# Fitting a nanobody to a mixed polar and hydrophobic site on an alkylhydroperoxidase

This site, on an alkylhydroperoxidase from Pseudonocardiaceae, poses a problem of mixed chemistry. Its mostly helical surface sets aromatic and aliphatic side chains among acids, bases and histidines. A binder has to cover the hydrophobic parts while finding partners for the polar groups it buries.

Target sequence: MLDPGKGAAFTALGELAKAAEENSSLSSGLRELIKLRCSQLNGCEYCVRLHSAHREEAPELFDNLPEWRTHPAFTGRERAALALAEAVTLVHAGQVSRPLLEAAMREFGEAGTRELLWIAIVINSYNRLAISTRFA

Starting nanobody: QVQLVESGGGLVRTGGSLRLSCAASGSNFLHLVTKWYRQAPGLQREWIATIHPFGSLAYASSVEGRFTGSRENEETVYLYLNNLEPEDTAVYYCEVEDIKEDESYWGQGTQVTVSS

Residues are numbered sequentially along each chain, not by an antibody scheme, and all mutations are in the binder. Every structure and outcome here is a computational prediction, untested by experiment.

## Y59L

Y59L leaves predicted binding about level with the starting design and is not kept. This CDR2 position hydrogen-bonds to target S28 through its backbone, which leucine does too, so the ring seems dispensable. Binder I99 loses its backbone bond to target R49 without evident cost.

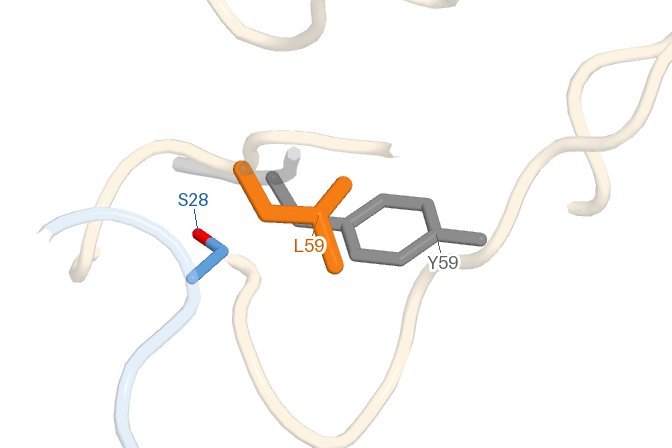
Y59L near target S28, with the old side chain in gray, the new one in orange and target residues in blue. Each close-up shows one of several predicted models, with close polar atoms joined by dashes; the text counts only contacts that most of the models share.

## L57Y

Predicted binding strength for L57Y is also about unchanged, and the starting design stands. In CDR2, leucine only grazes target S28, R31 and E32. Tyrosine gains a backbone hydrogen bond to target R31, but binder K35 loses its salt bridge with target E56. The two changes may offset each other.

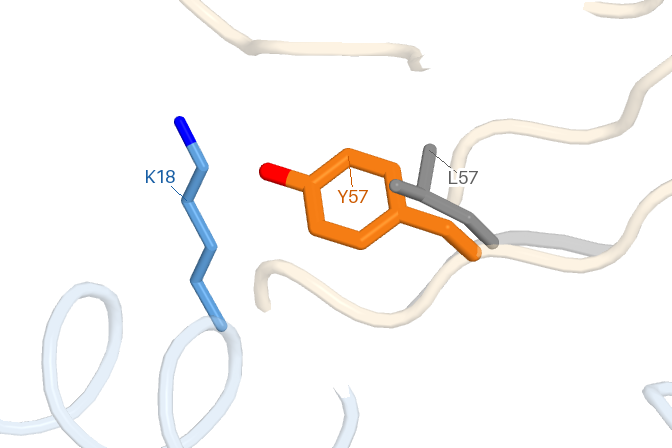
L57Y with target K18.

## H31N

The H31N mutant is predicted to bind more weakly than the starting design. This CDR1 histidine rests against target F135 and hydrogen-bonds to the backbone of target A136. Asparagine merely brushes target Y46 and F135. Although it can form hydrogen bonds, it probably lacks the reach and flat surface needed here.

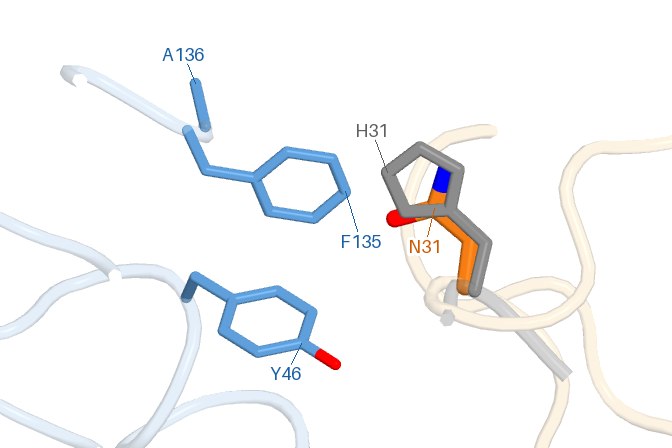
H31N with target Y46, F135 and A136.

## V33P

V33P is a large predicted regression from the starting design. Valine, in CDR1, sits against target A53, whereas the mutant cannot be placed reliably on the target. Proline removes a backbone NH and restricts the chain, so it may distort this segment.

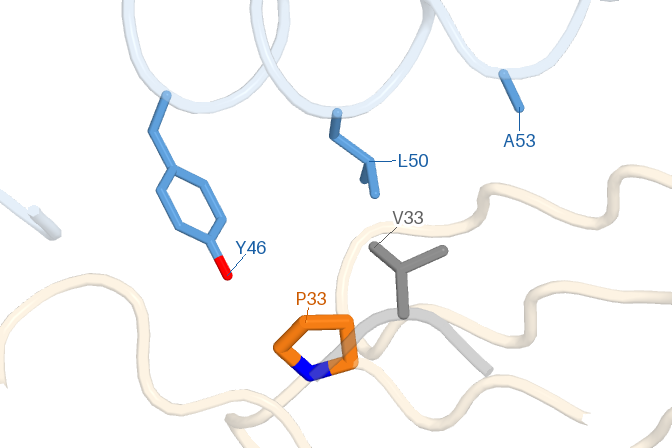
V33P with target Y46, L50 and A53.

## I99Q

Predicted binding for I99Q falls far below that of the starting design. The CDR3 isoleucine covers target Y46 and L50 while its backbone bonds to target R49. Glutamine yields no trustworthy complex, plausibly because a polar amide is a poor cover for this hydrophobic patch.

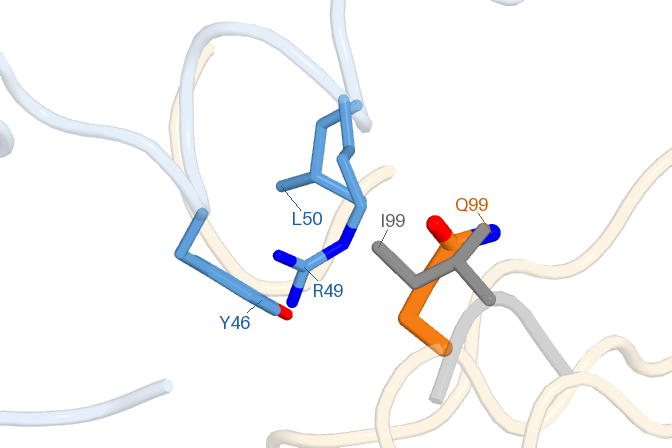
I99Q with target Y46, R49 and L50.

## P53L

The P53L mutant is expected to bind more weakly than the starting design. Leucine trades this CDR2 proline's contact with target L50 for one with target F10. Binder H31, K35 and H52 also lose their polar links to target A136, E56 and E32, respectively, suggesting that the extra bulk shifts the interface.

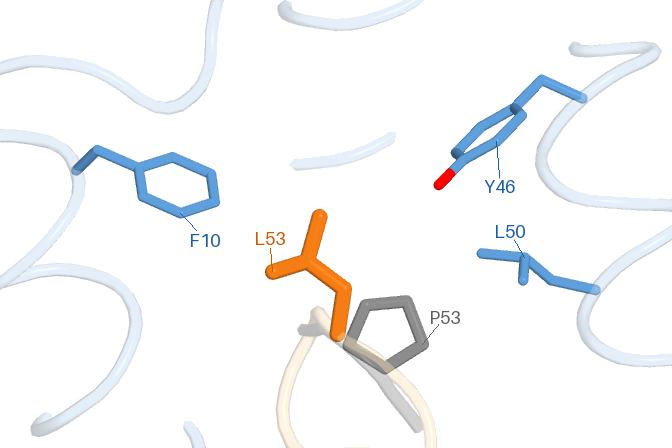
P53L with target F10, Y46 and L50.

## F54Y

F54Y makes little predicted difference, so the starting design stays. The CDR2 phenylalanine nestles among target F10, Y46, L50 and Y126. Tyrosine keeps the last two and adds packing and a hydrogen bond with target H51, while binder W47 loses contact with target H54. Either ring seems acceptable.

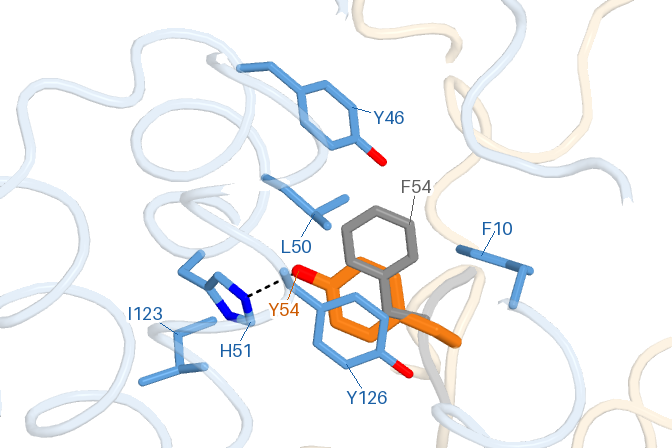
F54Y with target F10, Y46, L50, H51, I123 and Y126.

## A58S

Predicted binding strength rises with A58S, which becomes the best design so far. Alanine, in CDR2, already lies against target H54. Serine preserves that contact and adds a hydrogen bond to the same histidine. The likely benefit is a polar partner for the imidazole with very little added bulk.

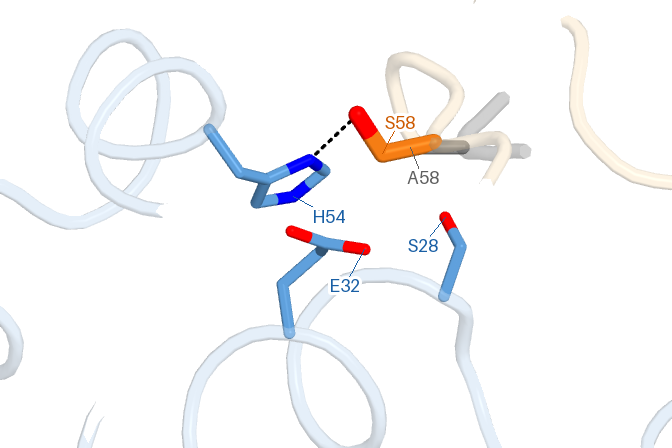
A58S with target S28, E32 and H54.

## H31F on A58S

This mutant is predicted to bind far more weakly than A58S alone. Phenylalanine touches target Y46 and F135, as histidine does in this background, but lacks the hydrogen bond to the target's A136 backbone. Together with H31N, this suggests that the position needs both a ring and a hydrogen-bonding group.

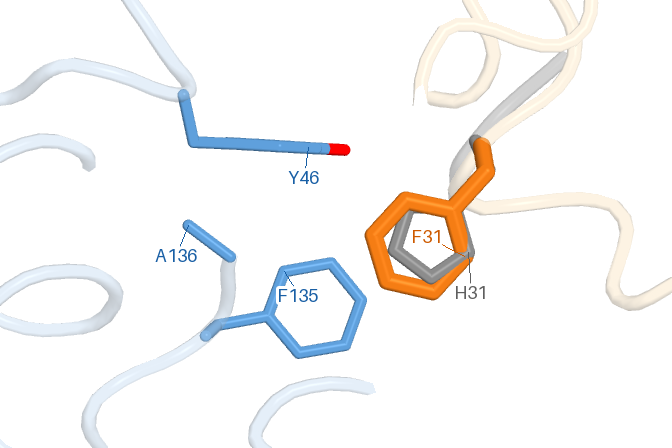
H31F with target Y46, F135 and A136.

## F54I on A58S

F54I brings a large predicted loss against the best design so far. Here phenylalanine contacts target Y46, L50 and Y126, with a backbone bond to the last. Isoleucine leaves the binding geometry uncertain. Since tyrosine is tolerated, the pocket appears to need an aromatic ring more than hydrophobicity alone.

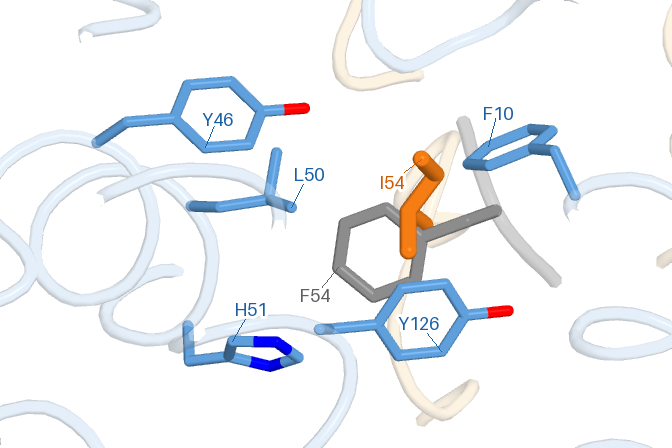
F54I, laid onto the earlier design's pose, with target F10, Y46, L50, H51 and Y126.

## I99E on A58S

Predicted binding for I99E is far weaker than for the best design so far. Isoleucine lies across target Y46, R49 and L50, and replacing it leaves no dependable pose. Glutamate could in principle pair with the arginine, but, like glutamine, it probably suits the surrounding nonpolar surface poorly.

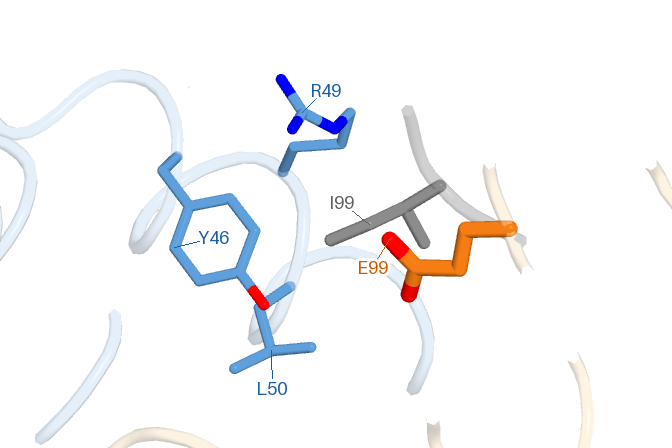
I99E with target Y46, R49 and L50.

## P53G on A58S

This mutant is predicted to bind more strongly than A58S alone, making P53G/A58S the best design so far. Glycine gives up proline's contact with target L50 and only skims target F10. Binder K35 gains packing with target E56, while binder I99 loses packing with target R49. These contacts do not clearly explain the gain. Given the P53L result, less bulk or a freer backbone may help CDR2 settle.

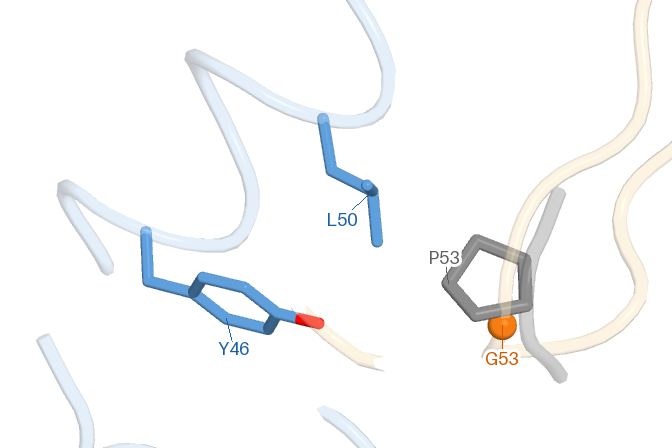
P53G with target Y46 and L50.

## H31F on P53G/A58S

In this background, H31F is a predicted regression from the best design so far. Phenylalanine contacts target Y46, F135 and A136, more surface than histidine reaches here, and binder I99 regains packing with target R49. The hydrogen bond to target A136 is again missing, and extra packing apparently cannot replace it.

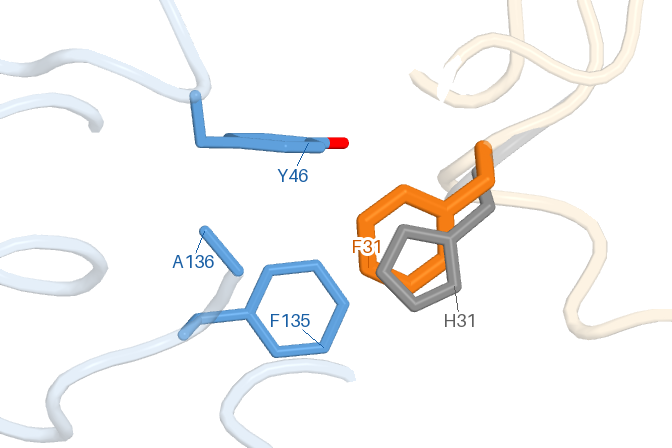
H31F with target Y46, F135 and A136.

## H52D on P53G/A58S

Predicted binding strength increases with H52D, and H52D/P53G/A58S becomes the best design so far. Like histidine, this CDR2 aspartate contacts target L50 and H54 and hydrogen-bonds to the latter. Binder H31 gains contact with target Y46 and binder I99 with target R49, while binder T50 loses contact with target A53.

Aspartate also lies near target E32, where like charges should repel. A better bond to target H54 or closer seating of the other loops may outweigh this, but the contacts do not settle the cause.

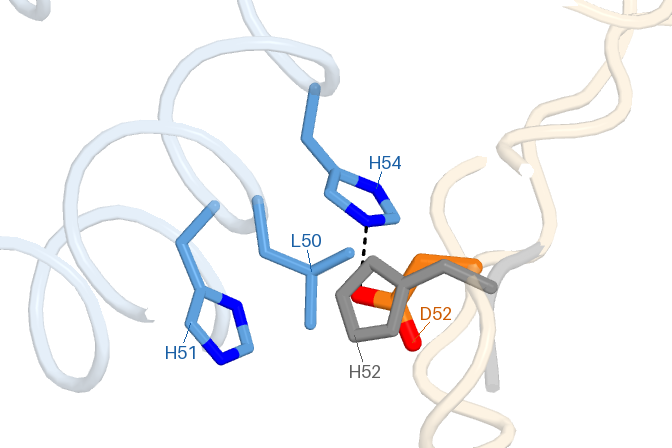
H52D with target L50, H51 and H54.

## I99E on H52D/P53G/A58S

The mutant is expected to bind more weakly than the best design so far. Isoleucine's packing with target Y46, R49 and L50 and its backbone bond give way to a glancing contact with target R49, with no salt bridge. Binder H31 also loses its contact with target Y46 and its bond to target A136, so CDR3 may help hold CDR1 in place.

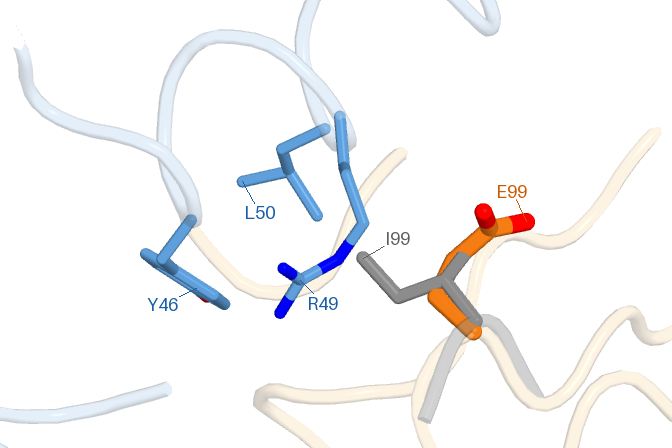
I99E with target Y46, R49 and L50.

## What this target wants from a binder

The best design overall is H52D/P53G/A58S, with a confidently modelled interface and predicted binding far stronger than at the start.

Final nanobody: QVQLVESGGGLVRTGGSLRLSCAASGSNFLHLVTKWYRQAPGLQREWIATIDGFGSLSYASSVEGRFTGSRENEETVYLYLNNLEPEDTAVYYCEVEDIKEDESYWGQGTQVTVSS

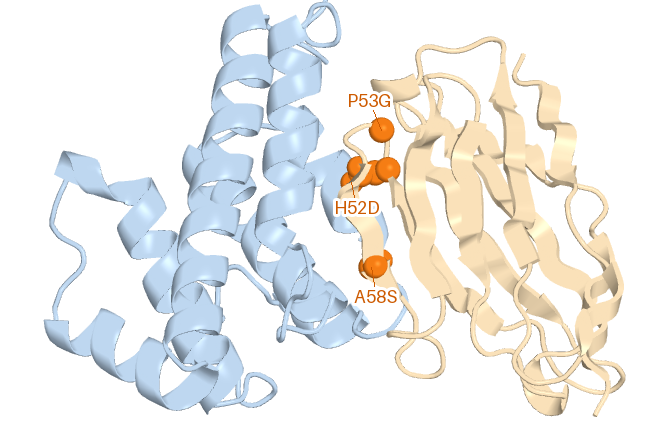
The final complex, with the target in pale blue, the binder in pale orange and side chains that differ from the start as orange spheres.

The predictions favor nonpolar cover around target Y46 and L50, supplied by an aromatic ring at binder position 54 and isoleucine at 99. They favor histidine at binder 31, which combines packing against target F135 with a bond to the target's A136 backbone. In CDR2, they prefer small hydrogen-bonding partners for target H54, namely aspartate at binder 52 and serine at 58, along with glycine at 53.

At the polar rim, binder K35 and Y37 engage target E56, binder S56 bonds to target E32 and K35, and binder S61 and E64 bond to target E57 and S28, respectively. None of these is tested by mutation. Binder 57 and 59 each tolerate leucine or tyrosine.

The binder changes to avoid, on these predictions, are glutamine or glutamate at 99, isoleucine at 54, asparagine or phenylalanine at 31, leucine at 53, and proline in place of valine at 33.